The target is large ribosomal subunit protein uL22 from Bacillota.

Target sequence: MATRSKEKAAARKANADKRPQAHAKYIRISPRKVKIVIDLIRGKSVDEAAAILQFTPKAASPVVLKVLNSAIANAVNNQELNRDNLYVAEVYANPGPTLKRYVARSRGSASPMLKRTSHISVVLDQK

Starting antibody Fv, with heavy (HC) and light (LC) chains each numbered sequentially: VH: EVTLKESGPALVKPTQTLTLTCTFSGFSERKDYLVLGWIRQPPGKALEWLANILRPEYIRYNPSLKNRLTISKDTSKNQVVLTMTNMDPVDTATYYCARFVIGYIVVWGQGTMVTVSS VL: DIQMTQSPSSLSASVGDRVTITCLASEDIRSLLAWYQQKPGKAPKLLIYAADTLQSGVPSRFSGSGSGTDYTLTISSLQPEDFATYYCQQYYENPFTFGGGTKVEIK

Predicted starting complex, target first:
């Protein structure tokens, strides 16, 4: 029993997600707004995903493109994978912390504002 | 990096249709994923964005001009073509082919001057 | 349409001066703003995108800042090759619109 439990733990570690990926944290765009953009690229080849993002004039597009390019670089440079075989296997935006705005220090002219943030992840795989 | 070269007539009469061709070269093998388009600049005035295209299902036109503009991309000929109907002297401008990223321009052609007059 | 208002429309400066050009958008453009340099008879050249990101090959004396509706281009120490017209451009929504330009001239 103890030896089998060690084998199961080792198998889980061996199955840790090793797919090339990249993440961006504390992005000052709400997860709902990010999801509109990431839904356009889910399941696409990395070249098609990059082209769609380059065409889409939304606040999240340049951020998602940067994360996608980082994931591609991790795949090509670190894992020596062929770019032509890469596709967006997973892409998601999780809520980050909600921030208070402190830009102006105005005391009589503005209310405090709450700003939602996102953590954006792109996971690639080969097909 | 892509290189862009505009071609078309230097003189067009009012009411005629302008056809401009942009030839792109020096590109990667992913030419179907290049966002290309057109911007114009009247003499001594500000720049005006006209249109861009990724593929036939991904075209964007300036709404004020969309009834007059058609953009197409032929990757087999490495060309992007703009047609603009019913030309008027106010359309006199330098017309630039451009490569877009998101909506900003990373590569500009040298431009072609188009004069619209009788 | 989003109106882009540049100021000043022109300025005179000497080599070595710090130059600041402003661009005001009629609504929040979420830092989707680019700056271009144009010399007479030439196509524009990209300097900055995403409000503050310097394009590859652009000298570090150029910088951008701002958010929301208010954006600035700064040249920290003006060089002879910097005398040109500068344009801002929003790419937040269709149509993508440009400012009216700022001409930087030799004093």
């Amino acid at each position: 029993m103890a030896t089998r439990s060690k084998e199961k733990a080792a198998a889980r570690k061996a199955n840790a997600d090793k797919r090339p990926q990249a993440h961006a944290k504390y992005i000052r765009i709400s997860p709902r707004k990010v999801k509109i953009v990431i839904d356009l690229i889910r399941g696409k080849s990395v070249d098609e995903a990059a082209a769609i993002l380059q065409f889409t004039p939304k606040a999240a597009s340049p951020v998602v493109l940067k994360v996608l390019n980082s994931a591609i670089a991790n795949a090509v440079n670190n894992q020596e994978l062929n770019r032509d075989n890469l596709y967006v296997a997973e892409v998601y935006a999780n809520p980050g912390p909600t921030l208070k705005r402190y830009v102006a220090r105005s005391r009589g002219s503005a209310s405090p504002m709450l700003k939602r943030t996102s953590h954006i992840s792109v996971v690639l795989d080969q097909k | 990096e892509v290189t862009l070269k505009e071609s078309g007539p230097a003189l067009v009469k009012p009411t005629q249709t302008l056809t401009l061709t942009c030839t792109f070269s020096g590109f990667s093998e992913r030419k179907d994923y290049l966002v290309l388009g057109w911007i114009r600049q009247p003499p001594g005035k500000a720049l005006e964005w006209l249109a861009n295209i990724l593929r036939p299902e991904y075209i964007r036109y300036n709404p004020s001009l969309k009834n007059r503009l058609t953009i197409s991309k032929d990757t087999s000929k490495n060309q992007v073509v703009l047609t603009m109907t019913n030309m008027d002297p106010v359309d006199t401008a330098t017309y630039y082919c451009a490569r877009f990223v998101i909506g900003y321009i990373v590569v500009w052609g040298q431009g072609t001057m188009v004069t619209v007059s009788s | 349409d989003i109106q882009m208002t540049q100021s000043p429309s022109s300025l005179s400066a000497s080599v070595g001066d710090r130059v600041t050009i402003t661009c005001l958008a009629s609504e929040d453009i979420r830092s989707l703003l680019a700056w271009y340099q144009q010399k007479p008879g030439k196509a524009p050249k990209l300097l900055i995108y995403a409000a503050d990101t310097l394009q590859s090959g652009v000298p570090s004396r150029f910088s951008g800042s701002g958010s929301g509706t208010d954006y600035t281009l700064t040249i920290s120490s003006l060089q002879p090759e910097d005398f040109a017209t500068y344009y801002c451009q929003q790419y937040y929504e269709n149509p993508f619109t440009f400012g009216g330009g700022t001409k930087v001239e030799i004093k």

All structures and binding changes here are computed predictions, unconfirmed by measurement.

## Design 1

Does binding survive serine in place of HC Arg30 intact? No, it is predicted to weaken, so the starting design remains the parent, the best so far.

The CDR-H1 arginine forms salt bridges with target Asp47 and Asp84, despite lying near positive Arg83. Short, neutral serine has no reliable modelled position and probably cannot replace those attractions.

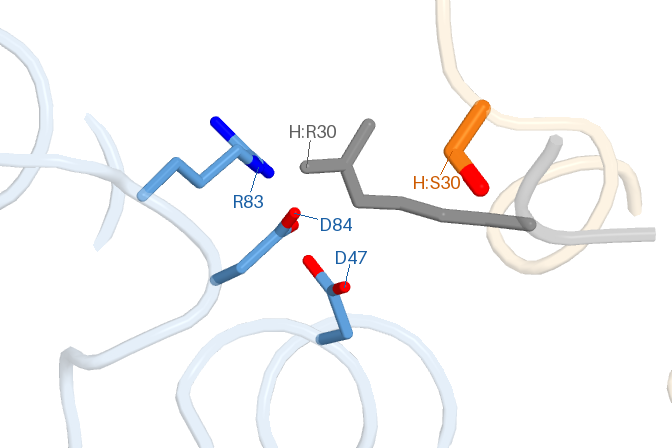
Serine (orange) in place of HC Arg30 (gray), with target Asp47, Arg83 and Asp84 (blue). In every panel, a dashed line is a polar contact in that particular model; the discussion ignores those that don't recur across predictions.

## Design 2

Is binding impaired by arginine in place of HC Tyr33? Yes, predicted binding is impaired, and tyrosine stays.

Its ring rests against Asp47, Glu48 and Ala51 on a target helix. Arginine cannot be placed with confidence, suggesting that ring packing serves better here than a charge complementary to those acids.

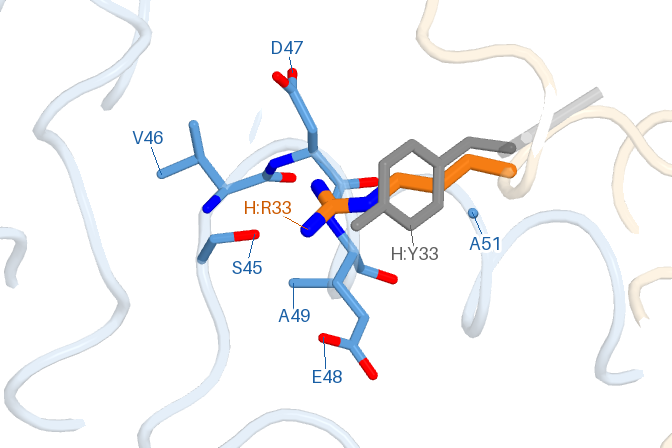
Arginine in place of HC Tyr33, overlaid on the parent near target Asp47, Glu48 and Ala51.

## Design 3

True or false: with aspartate in place of HC Ile102, the antibody no longer binds as well as the parent. True, it is predicted to bind less well and is dropped.

The CDR-H3 isoleucine touches target Gln54 and Pro62, and its backbone hydrogen-bonds to that of Gln54. Aspartate's position is uncertain, but burying its charge here is probably costly.

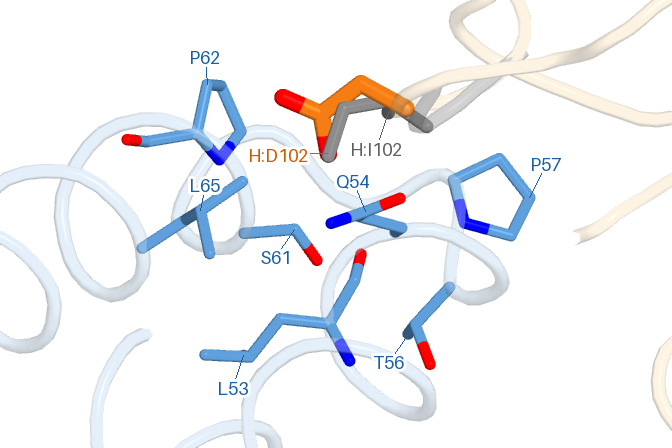
Aspartate in place of HC Ile102, overlaid on the parent near target Gln54 and Pro62.

## Design 4

Is the antibody a worse binder with tyrosine in place of HC Arg30 and glutamate in place of HC Gly103? Yes, predicted binding is far worse, and neither is kept.

Arginine's salt bridges go, while a charged side chain replaces a glycine that only grazes target Gln54. Neither newcomer is reliably placed. Glutamate may crowd the loop, but its effect is not isolated.

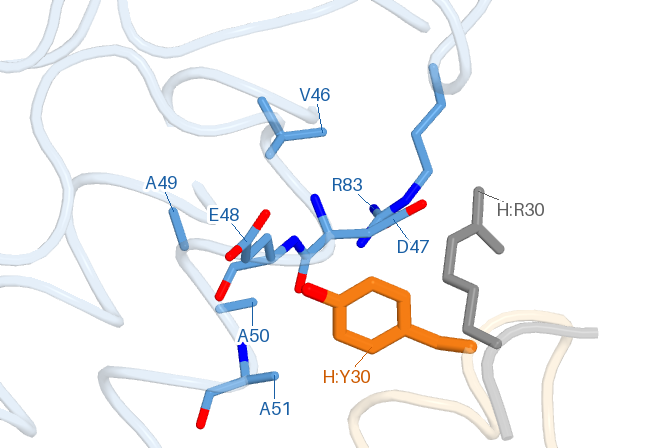
Tyrosine in place of HC Arg30, overlaid on the parent near target Asp47 and Arg83.

## Design 5

Does leucine in place of HC Val35 leave binding better or worse? Worse, by prediction, so valine stays.

Valine lies against target Phe55. Leucine is also hydrophobic but finds no clear placement, so its extra length may not fit.

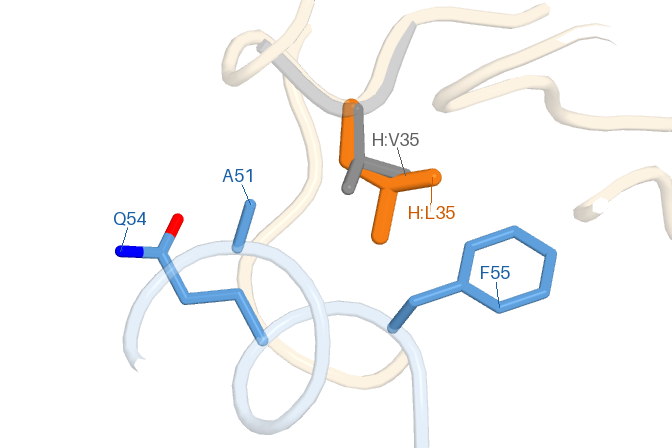
Leucine in place of HC Val35, overlaid on the parent near target Phe55.

## Design 6

Does glutamine in place of HC Leu54 affect binding? It seems to: predicted binding weakens sharply, and the parent stands.

The CDR-H2 leucine covers target Ala51 and Phe55. Glutamine's arrangement is unclear, and its polar amide probably suits this nonpolar patch poorly.

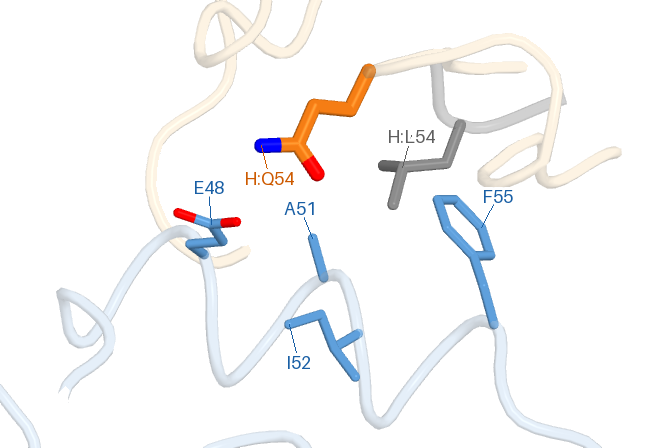
Glutamine in place of HC Leu54, with target Ala51 and Phe55.

## Design 7

Does binding survive intact with asparagine in place of LC Arg30 and aspartate in place of LC Leu32? No, it is predicted to weaken, and both are discarded.

Both original CDR-L1 residues touch target Ala59; leucine also meets Lys58, while arginine sits near the similarly charged Lys33. Neither replacement is confidently positioned. Lost packing may outweigh any relief of repulsion, though either mutation could be responsible.

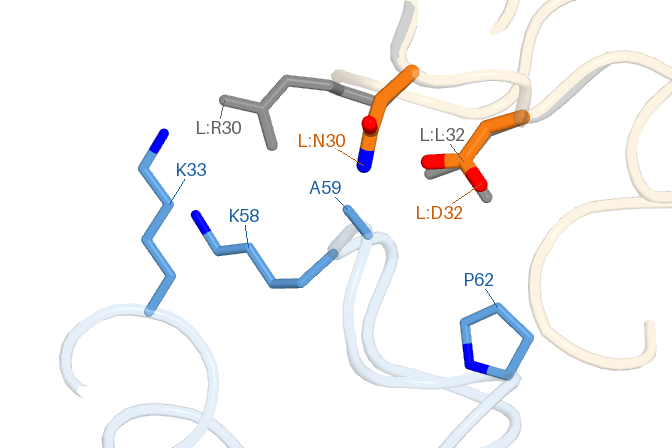
Asparagine and aspartate in place of LC Arg30 and Leu32, overlaid on the parent near target Lys33, Lys58 and Ala59.

## Design 8

Is binding impaired by arginine in place of LC Tyr91? Not at all; predicted binding is enhanced, and this becomes the parent.

The CDR-L3 tyrosine scarcely reaches target Pro57. Arginine packs against it and hydrogen-bonds to the backbone of target Pro57 and Lys58. This grip on the loop apparently outweighs HC Arg30 losing its packing and salt bridge with target Asp47.

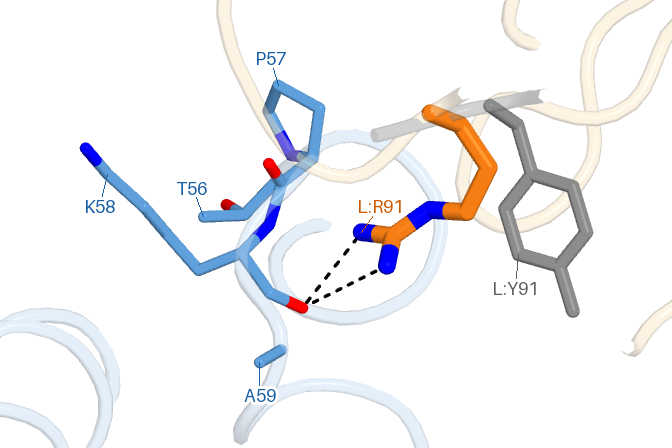
Arginine in place of LC Tyr91, with target Pro57 and Lys58.

## Design 9

True or false: with arginine in place of HC Tyr58, binding falls short of the parent's. True, predicted binding is much weaker, so tyrosine remains.

The ring lies on target Ile52 and Phe55. Arginine has no dependable placement, and its charge probably makes a poor cover for these hydrophobic residues.

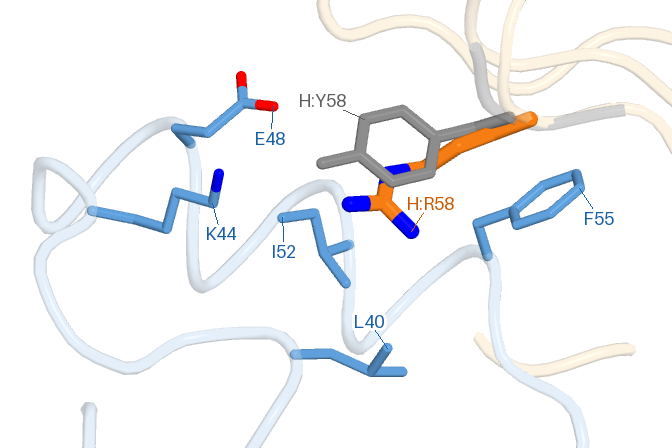
Arginine in place of HC Tyr58, with target Ile52 and Phe55.

## Design 10

Is the antibody a worse binder with tryptophan in place of HC Leu54? Yes, it is predicted to bind far worse and is set aside.

In this parent, leucine contacts target Ala51, Ile52 and Phe55. Tryptophan, whose position is unresolved, is probably too bulky. Together with glutamine's result, this suggests that size and hydrophobicity both matter.

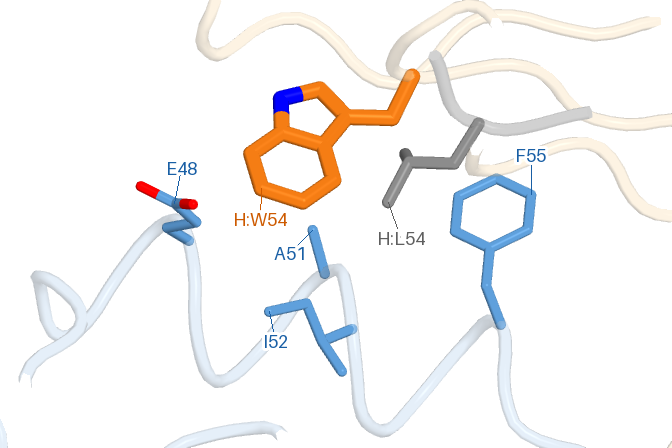
Tryptophan in place of HC Leu54, with target Ala51, Ile52 and Phe55.

## Design 11

Does glutamine in place of HC Ile102 leave binding better or worse? Neither; predicted binding looks about equal, and the parent stays.

Glutamine keeps the backbone hydrogen bond to target Gln54 and the Pro62 contact, adding packing against Gln54 and Leu65. The cost of partly burying an amide may cancel that gain.

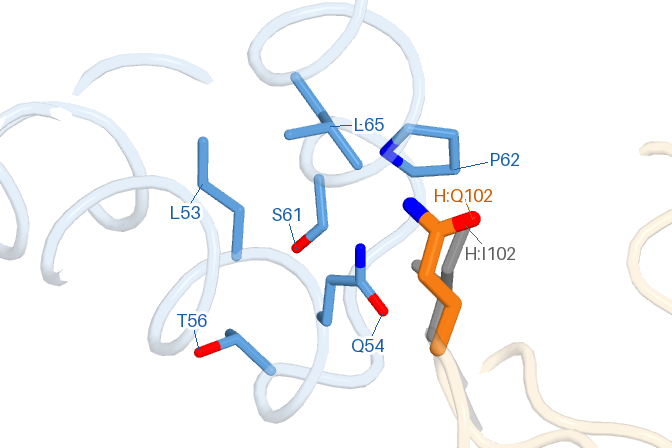
Glutamine in place of HC Ile102, with target Gln54, Pro62 and Leu65.

## Design 12

Do threonine in place of HC Asn52 and isoleucine in place of LC Arg91 affect binding? They seem to: predicted binding improves, and both enter the parent.

Threonine touches target Phe55, as asparagine does. Isoleucine keeps the target Pro57 contact but gives up arginine's hydrogen bonds. Elsewhere, HC Arg60 gains a hydrogen bond to the target's Phe55 backbone, and HC Tyr33 loses contact with target Glu48. Less polar side chains may suit these rings, but neither mutation can be credited alone.

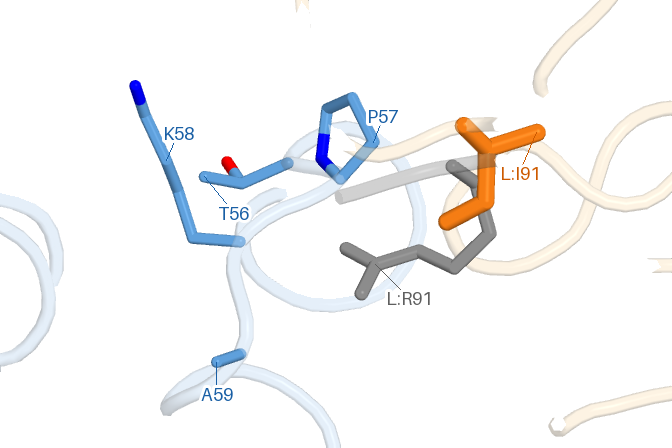
Isoleucine in place of LC Arg91, with target Pro57 and Lys58.

## Design 13

Does binding survive phenylalanine in place of HC Ile102 intact? Yes, and it is predicted to improve greatly, making this the parent.

Phenylalanine retains isoleucine's backbone hydrogen bond and its contacts with target Gln54 and Pro62, while also reaching Leu53, Ser61 and Leu65. The ring probably fills this space without the burial penalty of aspartate or glutamine.

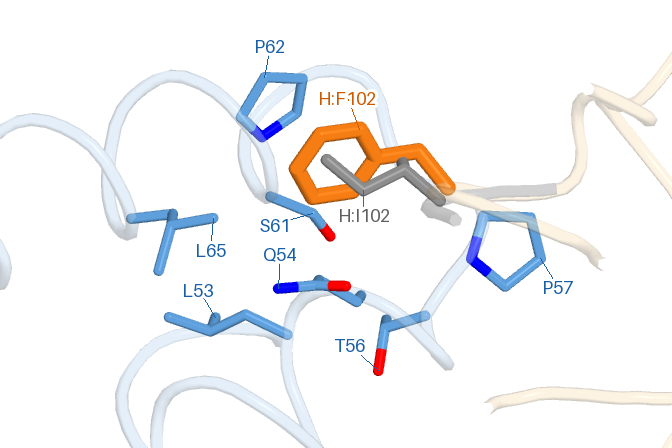
Phenylalanine in place of HC Ile102, with target Leu53, Gln54, Ser61, Pro62 and Leu65.

## Design 14

Is binding impaired by methionine in place of HC Tyr58 and glutamine in place of HC Arg99? No, predicted binding is preserved, though neither is carried forward.

Methionine, like tyrosine, covers target Ile52 and Phe55, suggesting that a ring is not essential. HC Arg99 only brushes target Gln54 in this parent, so glutamine's lack of lasting contact may cost little.

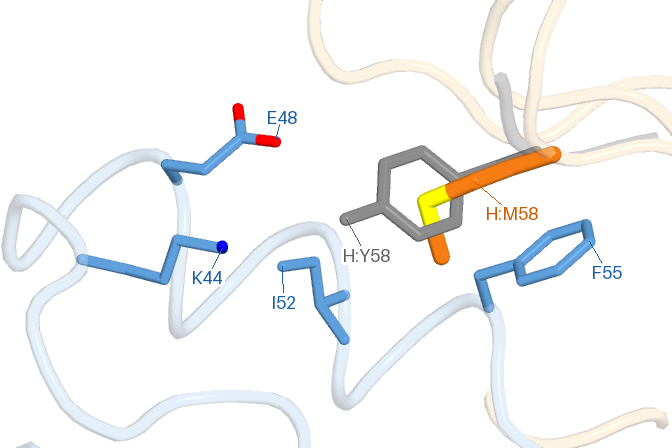
Methionine in place of HC Tyr58, with target Ile52 and Phe55.

## Design 15

True or false: with tyrosine in place of HC Phe102 and aspartate in place of LC Arg30, the antibody no longer binds as well. False; it is predicted to bind about as well, and the parent is retained.

Tyrosine keeps phenylalanine's contacts except target Leu65. Aspartate turns a like-charge pairing with target Lys33 into a salt bridge. The effects may cancel, or both may be small.

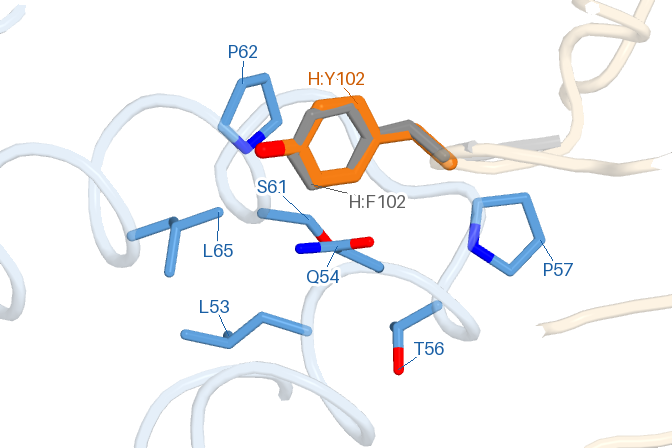
Tyrosine in place of HC Phe102, with target Leu53, Gln54, Pro62 and Leu65.

## Design 16

Does asparagine in place of HC Ile59 affect binding? It doesn't appear to in the prediction, and isoleucine stays.

Both side chains merely skim target Phe55, which probably explains why polarity matters little here.

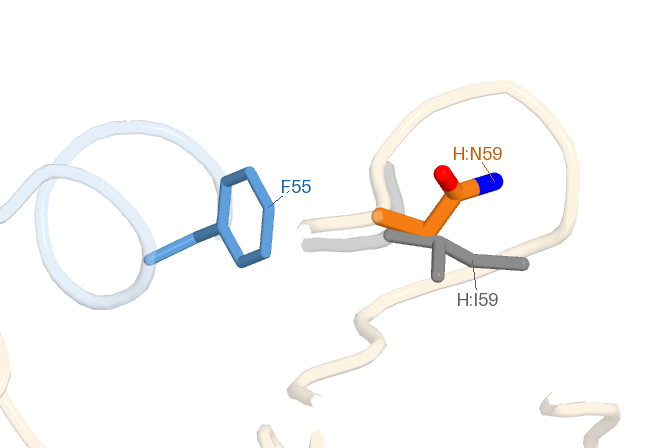
Asparagine in place of HC Ile59, with target Phe55.

## What the predictions favor

Design 13 is the overall best, with far better predicted binding than the start. It carries threonine in place of HC Asn52, phenylalanine in place of HC Ile102 and isoleucine in place of LC Tyr91.

Its sequence: VH: EVTLKESGPALVKPTQTLTLTCTFSGFSERKDYLVLGWIRQPPGKALEWLATILRPEYIRYNPSLKNRLTISKDTSKNQVVLTMTNMDPVDTATYYCARFVFGYIVVWGQGTMVTVSS VL: DIQMTQSPSSLSASVGDRVTITCLASEDIRSLLAWYQQKPGKAPKLLIYAADTLQSGVPSRFSGSGSGTDYTLTISSLQPEDFATYYCQQIYENPFTFGGGTKVEIK

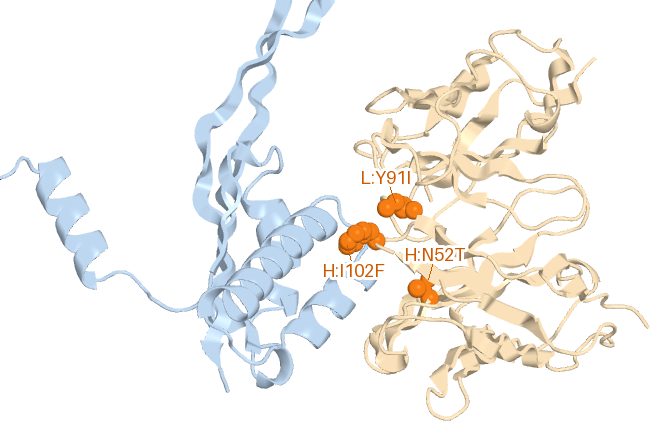
The final complex, with the target pale blue, the antibody pale orange and side chains that differ from the start as orange spheres.

The predictions favor closely fitted, largely nonpolar packing around target Phe55, supplied by HC Val35, Thr52, Leu54 and Tyr58, with methionine apparently tolerated at the last. The clearest gain comes from phenylalanine at HC position 102, between target Leu53, Pro62 and Leu65. LC Ile91 and Phe96 cover target Pro57, and LC Leu32 meets target Ala59. Around this core, HC Tyr33 lies on target Asp47 and Ala51, HC Arg55 pairs with target Glu48, and HC Arg60 hydrogen-bonds to the target backbone.

They disfavor extra bulk at HC positions 35 and 54, glutamine at HC 54, arginine at HC 33 or 58, and aspartate at HC 102. Replacing HC Arg30 is also unfavorable in the starting design, although it is not among the final contacts.